# Nanobody substitutions at the surface of a CRM domain

The target is a CRM domain-containing protein from Pseudomonadota, and the sequence used may be just one domain of it. The site combines a largely acidic helical surface with a neighbouring loop.

Target sequence: MNPIEKKKLKAQAHPLKPVVMIGQSGLTPAVLKEINVALDAHELIKVKIRAERDERTVISEQICTETQAELVQSVGQVAVIYRKNPKK

Starting nanobody (VHH): QVQLQESGGGLVQAGGSLRLSCAASGHTSSLGFMGWFRQAPGKEREFVGAILLSSGSTSYADSVKDRFTISRDNAKNTVYLEMNNLKPEDTAVYYCAAAPKLLGTLRRPETYDYWGQGTQVTVSS

Predicted complex (target, then binder):
Amino acid sequence: MNPIEKKKLKAQAHPLKPVVMIGQSGLTPAVLKEINVALDAHELIKVKIRAERDERTVISEQICTETQAELVQSVGQVAVIYRKNPKK
Amino acid sequence: QVQLQESGGGLVQAGGSLRLSCAASGHTSSLGFMGWFRQAPGKEREFVGAILLSSGSTSYADSVKDRFTISRDNAKNTVYLEMNNLKPEDTAVYYCAAAPKLLGTLRRPETYDYWGQGTQVTVSS
């Protein structure tokens, strides 16, 4: 993702609310399914990760690896991720 | 189908350092996480730290943060735990663990499918 695309996605993400929350159990199969559904529907989503900074970094990388999404930004406990749905 | 072998444990004085190694063999390309746990006598197995093998990102228990460092050598399929400024409360059997999937929490033993036999670390005062 080039810097121009990332800047555009950050601006589009600004008004969004988190649609998925990740708690103490981490990236469970149920949460992964929710994230994939949300990415298919909206392409650009916010995920709230309720963990310390180093663990949040690991969880964000787990998410992006498992969903093939790209990380757009991280602000506090919120990760903004993007995956294009070619059927849209 | 992954075997893990810890090495590097031993006796060290408080304030000293040790480096543990965990060599992985078998179907290592399927591994997502590797981590370190420890168990002192009469206590439950405790999370020490973990590393995401694809990126090298690490997370640590609060009790060892700033003193312990996990690193990896992907060419050797080996993960290291560098332990500095060791304290008597660090005395435990240290276990290497690995998980093939990037699911669950890195902090729980139940997330990990493969375990080594453990290596004893003893920190004397």

Residues are numbered sequentially along each chain, not by an antibody scheme. All structures and outcomes here are computed predictions, and none comes from an experiment.

The site comprises target loop residues Q24 to T28, helical residues P29 and L32, and a helix running from D54 to E66. The nanobody meets the helix with all three CDRs and some framework, while CDR3 also lies along the loop. Every substitution is in the nanobody, and each mutant is compared with the parent sequence, meaning the best design up to that point.

## The face of the target helix

The first mutant is F33→E + L102→A. In the starting design, F33 of CDR1 rests on target V58 and Q62, while L102 of CDR3 lies against target Q62, T65 and E66. The predicted loss is large, and the model cannot place the mutant reliably. Removing two hydrophobic side chains while bringing an acid to an acidic helix is a plausible cause.

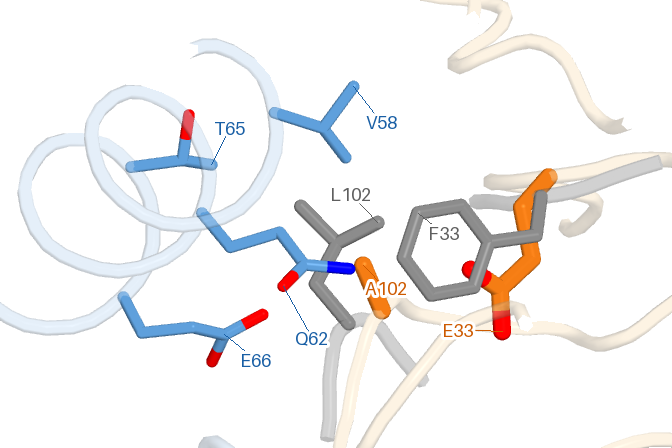
F33→E + L102→A near target V58, Q62, T65 and E66, with old side chains in gray, new ones in orange and target residues in blue. Each close-up shows one of several predicted models, with close polar atoms joined by dashes; a bond that most other predictions lack is treated as absent in the text.

Next, L102→T + T105→S + R108→S + D113→V changes four CDR3 residues. Besides L102 on the helix, T105 forms a backbone hydrogen bond with target S25, R108 grazes that serine, and D113 has no lasting contact. This mutant is superior by the score and becomes the parent sequence. T102 keeps a backbone bond to target Q62 and adds a hydrogen bond to E66, S105 preserves the link to target S25, and S108 and V113 make no stable contact. The added bond may help, but no single substitution can be credited.

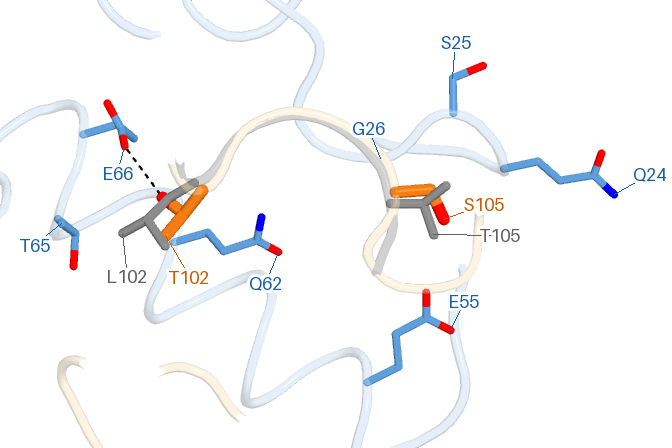
L102→T and T105→S beside target S25, Q62, T65 and E66.

In L52→R + L106→F, both original leucines touch target V58, and L52, in CDR2, also touches E61. The modelled interface improves, and both substitutions are carried forward. R52 retains the packing while adding a salt bridge to target E61 and a hydrogen bond to T65. F106 covers target E55 as well as V58, although T102 loses its backbone bond to Q62. Arginine probably suits this spot because its hydrocarbon stem can do a leucine's work while its charged tip reaches polar partners.

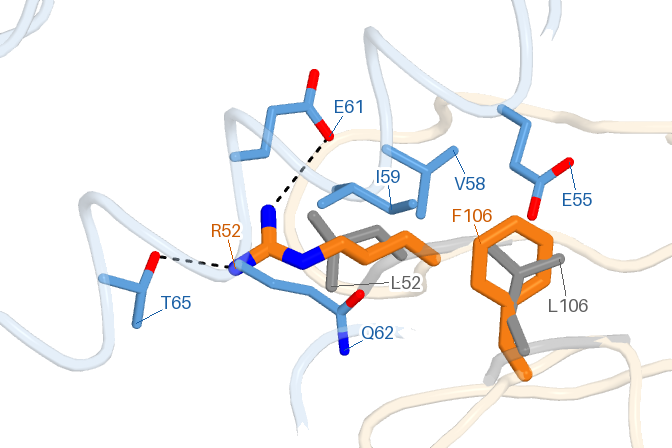
L52→R + L106→F against target E55, V58, E61 and T65.

## The hydrophobic contacts and the tip of CDR3

F33→I + S57→D + T102→I + F106→W alters both phenylalanines over target V58, a CDR2 serine hydrogen-bonded to target E61, and a threonine that now only brushes target Q62. The mutant is much less likely to bind, by the model, and has no dependable placement. D57 would face a like charge, and the reshaped hydrophobic residues may fit poorly.

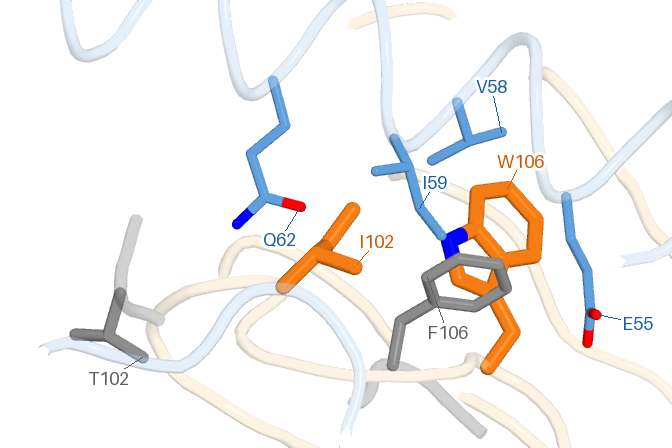
T102→I and F106→W near target E55, V58 and Q62.

F33→Y + G104→H adds a hydroxyl to the ring on target V58 and Q62, and a side chain to the glycine whose backbone pairs with target L27. The result is far inferior by the score, with no trustworthy arrangement of the complex. Glycine allows backbone angles that other residues disfavor, so CDR3 may be strained, although the tyrosine could also be responsible.

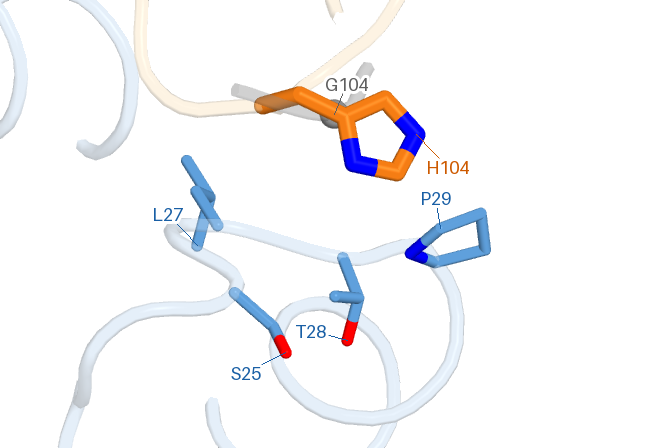
G104→H beside target S25, L27, T28 and P29.

F33→T + L103→I pairs another replacement of that ring with a change to L103, which nestles among target L27, T28, P29, L32 and E66. This is a much poorer predicted binder, and its position is unresolved. Both new residues branch close to the backbone and may fail to fill the spaces their predecessors occupy.

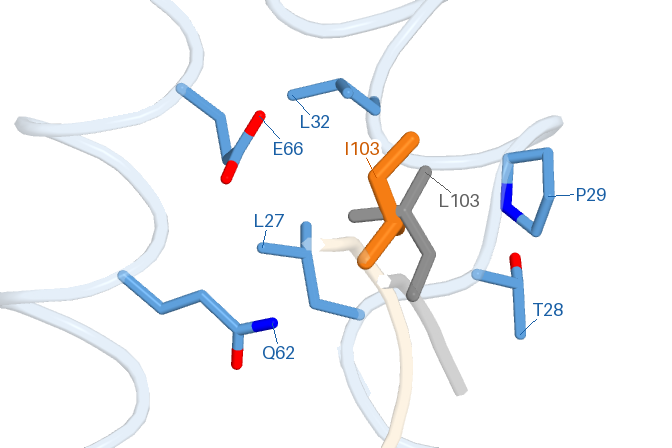
L103→I among target L27, T28, P29, L32 and E66.

F33→I + S57→A + T58→I + S59→T combines the CDR1 position with three in CDR2. Nanobody S57 and S59 hydrogen-bond to target E61 and D54 respectively, and nanobody T58 skims target D54 and V58. The modelled interface deteriorates sharply, leaving no credible docking. Alanine cannot make the serine's side-chain bond, which may compound the removal of the F33 ring.

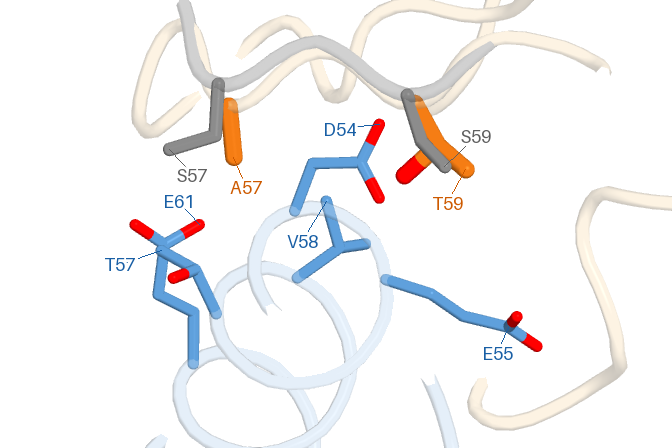
S57→A and S59→T near target D54, V58 and E61, with the mutant laid onto the parent's pose.

G104→A + F106→L adds a methyl group to the glycine paired with target L27 and restores leucine in place of the ring on target E55 and V58. A large predicted loss follows, and the model settles on no binding mode. Since the starting design docks with L106, suspicion falls mainly on the alanine.

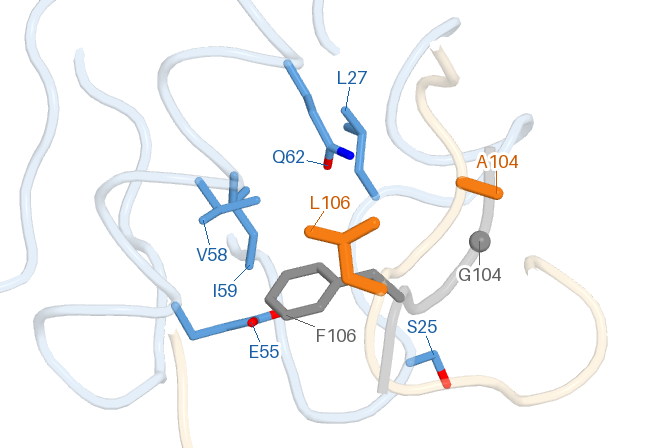
G104→A + F106→L near target L27, E55 and V58.

S57→I + T102→S + G104→S + R107→I changes the residues that meet target E61, Q62, L27 and E55, in that order, with R107 supplying a salt bridge. The mutant is far less likely to bind, by the model, which cannot position it with confidence. Two polar partners of target acids become hydrocarbons and the glycine is gone, so several explanations compete.

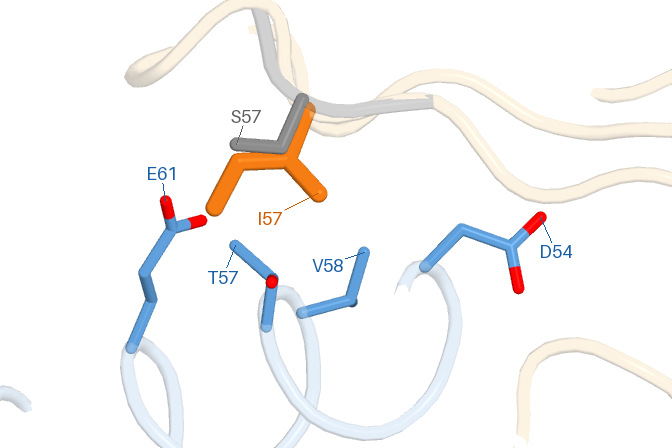
S57→I near target D54, T57, V58 and E61, with the mutant laid onto the parent's pose.

## CDR2 and the target loop

Four serines change in S55→K + S57→Y + S59→Y + S105→Q. The first two hydrogen-bond to target E61, the third to target D54, and the fourth pairs with the backbone of target S25. The mutant is a far poorer predicted binder, and it shifts on the target. K55 forms a salt bridge with target E61, Y57 finds no steady partner, Y59 touches target D54 without a hydrogen bond, and Q105 bonds to the backbone of target G23.

Nanobody R107 gains a salt bridge to target D54, but R52 loses its bond to target T65 and F33 leaves target Q62. The larger side chains apparently displace the nanobody, and the new salt bridges do not compensate.

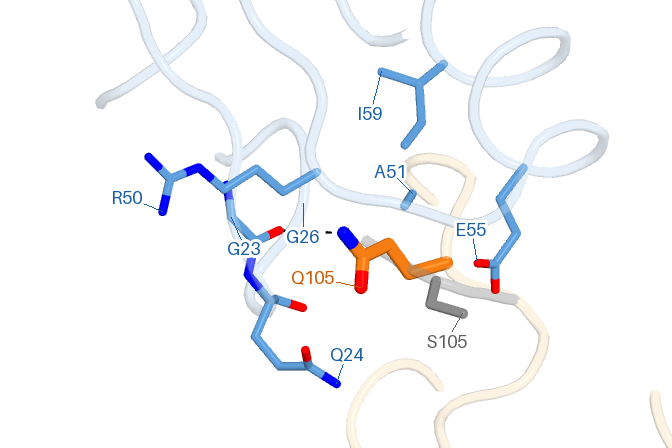
S105→Q near target G23, Q24, G26 and I59, with the parent laid onto the new pose.

L103→I + G104→R concerns the leucine among target L27, T28, P29, L32 and E66, and the glycine bonded to target L27. The modelled interface deteriorates greatly. R104 keeps the backbone bond and I103 makes one with target T28, but I103 packs only against target P29, and S105 no longer rests on target S25. Backbone pairing thus survives without glycine, and the looser packing around it may be the real cost.

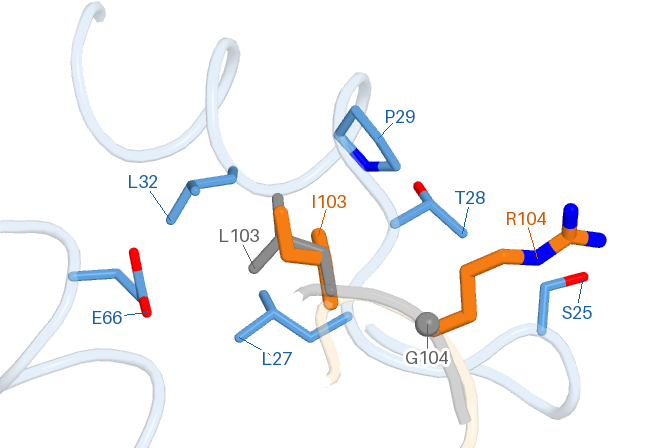
L103→I + G104→R along target S25, L27, T28 and P29.

S59→T + L103→P + G104→P + S105→N changes the serine bonded to target D54 and three consecutive residues lying along the target loop. It is inferior by the score, by a wide margin, and yields no convincing complex. Proline restricts the backbone and lacks an amide hydrogen, so two in succession probably disrupt the pairing with the loop.

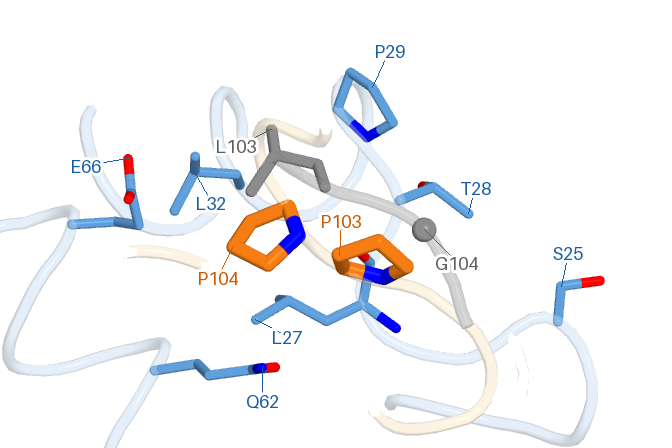
L103→P and G104→P beside target S25, L27, T28 and P29.

R52→K + S57→K replaces two partners of target E61, of which the arginine also reaches target V58 and T65. The predicted loss is severe, and the docking is uncertain. Positive charge alone is evidently not enough. Lysine lacks arginine's broad hydrogen-bonding head, and a long side chain may be crowded at position 57.

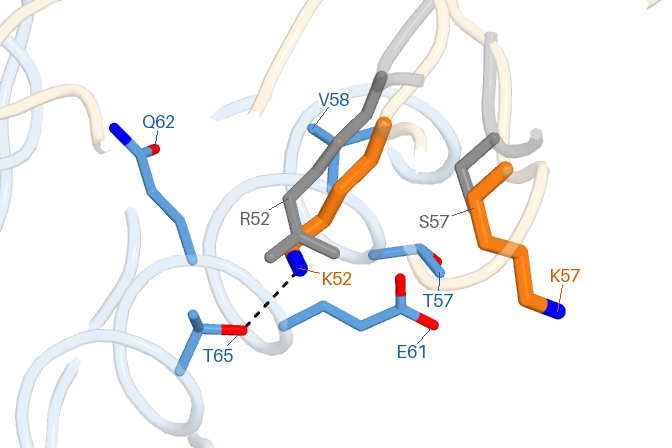
R52→K + S57→K around target V58, E61 and T65.

## The V58 and Q62 patch and its edges

F33→Y + S108→R revisits the ring on target V58 and Q62 and returns arginine to a position where serine has no stable contact. The mutant is much less likely to bind, by the model. Y33 hydrogen-bonds to target Q62 in place of the former packing, R108 skims target Q24 and S25, and L103 loses touch with target T28. A polar bond may be a poor exchange for the phenylalanine's fit, though the arginine's share is unknown.

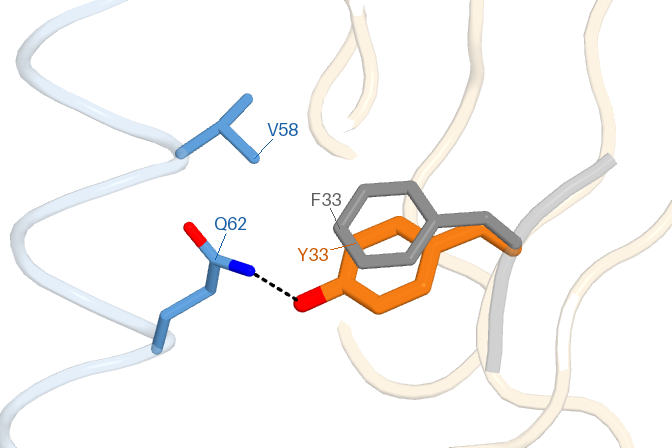
F33→Y beside target V58 and Q62.

R52→L + S105→T + F106→L + S108→R restores four starting residues. In the parent sequence, R52 engages target V58, E61 and T65, S105 pairs with target S25, F106 covers target E55 and V58, and S108 is free. The modelled interface deteriorates markedly. L52 packs but makes neither polar interaction, T105 bonds to target E55 instead of S25, L106 touches only target V58, and R108 grazes target S25. Nanobody D62 also comes near the like charge of target E52. The missing R52 bonds are a likely contributor.

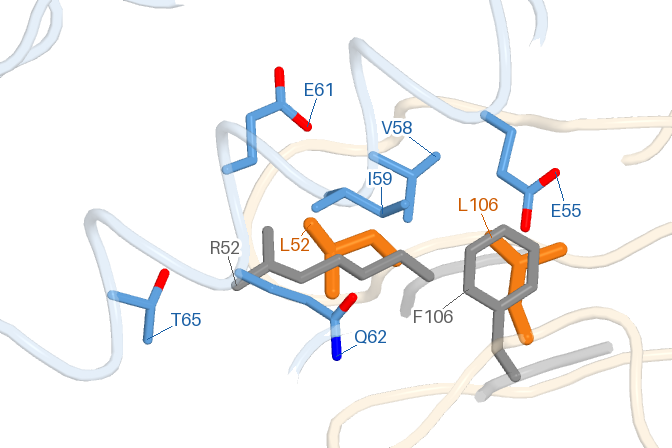
R52→L and F106→L against target E55, V58, E61 and T65.

F33→H + R107→Y places new rings at the contact with target V58 and Q62 and at the salt bridge to target E55. The mutant is far inferior by the score and cannot be placed with any assurance. Histidine is smaller and more polar than phenylalanine, and tyrosine cannot balance the glutamate's charge.

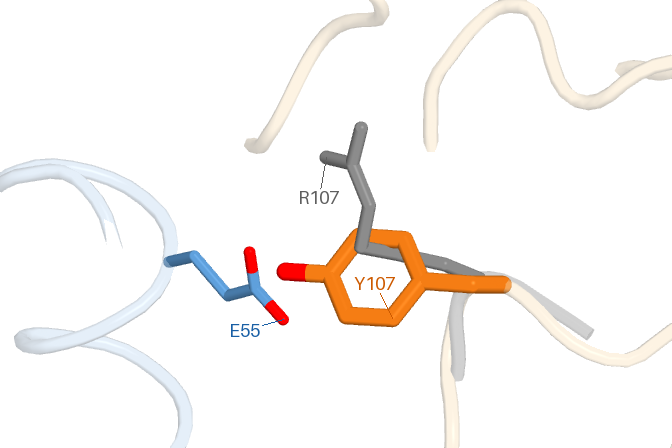
R107→Y near target E55, with the mutant laid onto the parent's pose.

L31→I + R52→S + L103→E + F106→L changes a CDR1 residue with no lasting contact, the arginine at target E61, the leucine beside target L27 and L32, and the ring on target V58. A large predicted loss results, with no reliable binding mode. Serine gives up the salt bridge, while E103 would put an acid among hydrophobic residues and near target E66.

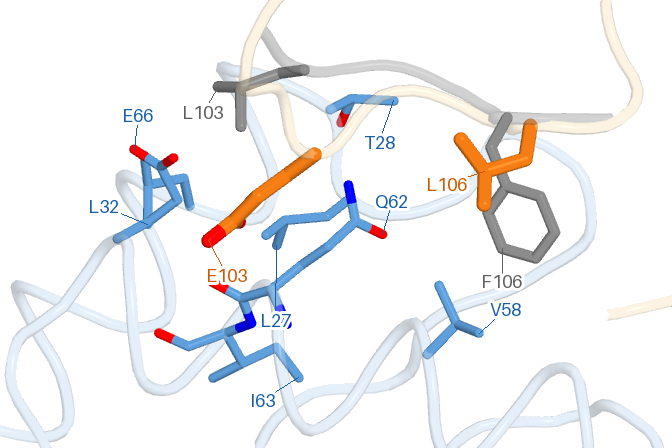
L103→E and F106→L near target L27, L32, V58 and E66, with the mutant laid onto the parent's pose.

T102→W + L103→N enlarges the residue that brushes target Q62 and puts a polar group in place of the leucine beside target L27, P29 and L32. This is a much poorer predicted binder whose orientation remains undetermined. Tryptophan may be too bulky, and asparagine offers little hydrophobic surface.

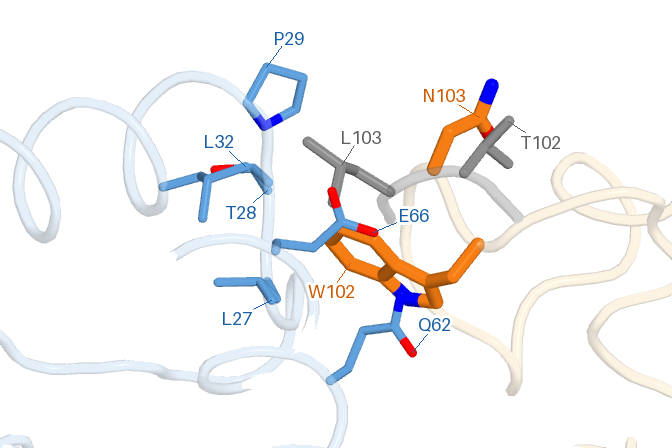
T102→W + L103→N among target L27, P29, L32 and Q62.

T102→L + F106→L restores leucine at the light contact with target Q62 and at the ring covering target E55 and V58. The mutant is superior by the score and becomes the parent sequence. L102 now spans target L27 and Q62, and L106 stays on target V58. R52 gains a hydrogen bond to target Q62 and S59 touches target E55, while L103 withdraws from target L27, T28 and L32. L102 may take over some of its neighbour's packing. The result also suggests that F106→L alone does not explain the earlier losses that include it.

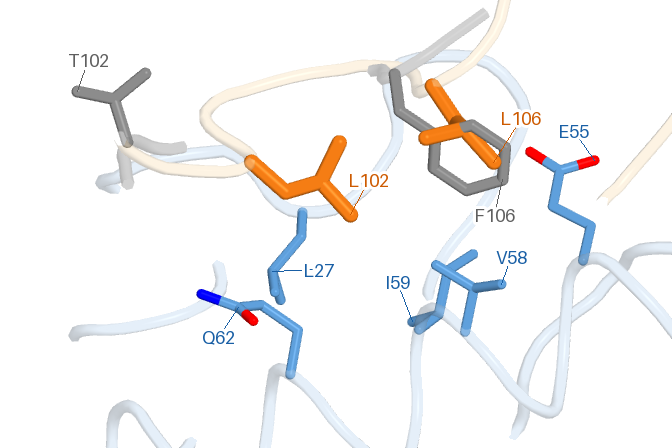
T102→L + F106→L against target L27, E55, V58 and Q62.

## The assembled interface

This last mutant is the best design overall, a far better predicted binder than the start, with a confidently modelled interface. Because positions 102 and 106 have returned to leucine, its net changes are L52→R + T105→S + R108→S + D113→V.

Final sequence: QVQLQESGGGLVQAGGSLRLSCAASGHTSSLGFMGWFRQAPGKEREFVGAIRLSSGSTSYADSVKDRFTISRDNAKNTVYLEMNNLKPEDTAVYYCAAAPKLLGSLRSPETYVYWGQGTQVTVSS

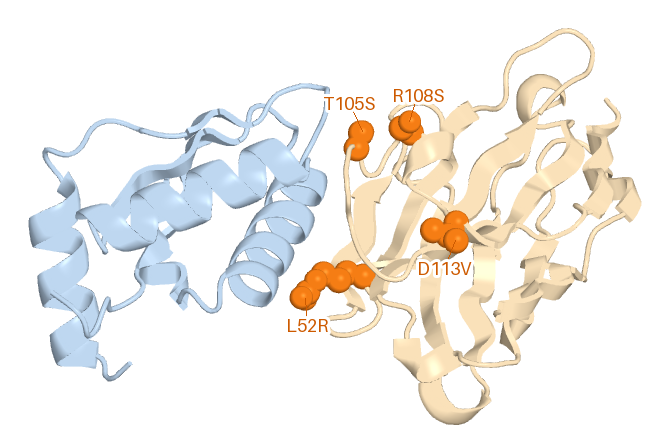
The final complex, with the target in pale blue, the nanobody in pale orange and side chains that differ from the start as orange spheres.

## What the target wants from a binder

On the helix, the predictions favor hydrophobic contacts bordered by partners for the acids. Nanobody F33, L102 and L106 cover target V58, Q62 and L27. R52 combines packing with a salt bridge to target E61 and hydrogen bonds to Q62 and T65. Small hydroxyl side chains suit nanobody positions 55, 57 and 59, facing target E61 and D54. Framework K65 and the backbone of Y60 also hold target D54, while R107 pairs with target E55.

Along the loop, the predictions favor backbone pairing of nanobody G104 and S105 with target L27 and S25. Every mutant that replaces F33, L103 or G104 shows a large predicted loss, so all three are worth keeping, even though L103 makes fewer contacts in the final model. Since substitutions always come in groups, these preferences remain inferences.

The predictions argue against acids facing the acidic helix, bulky replacements for the CDR2 serines, prolines at the tip of CDR3, and giving up the arginines at positions 52 and 107.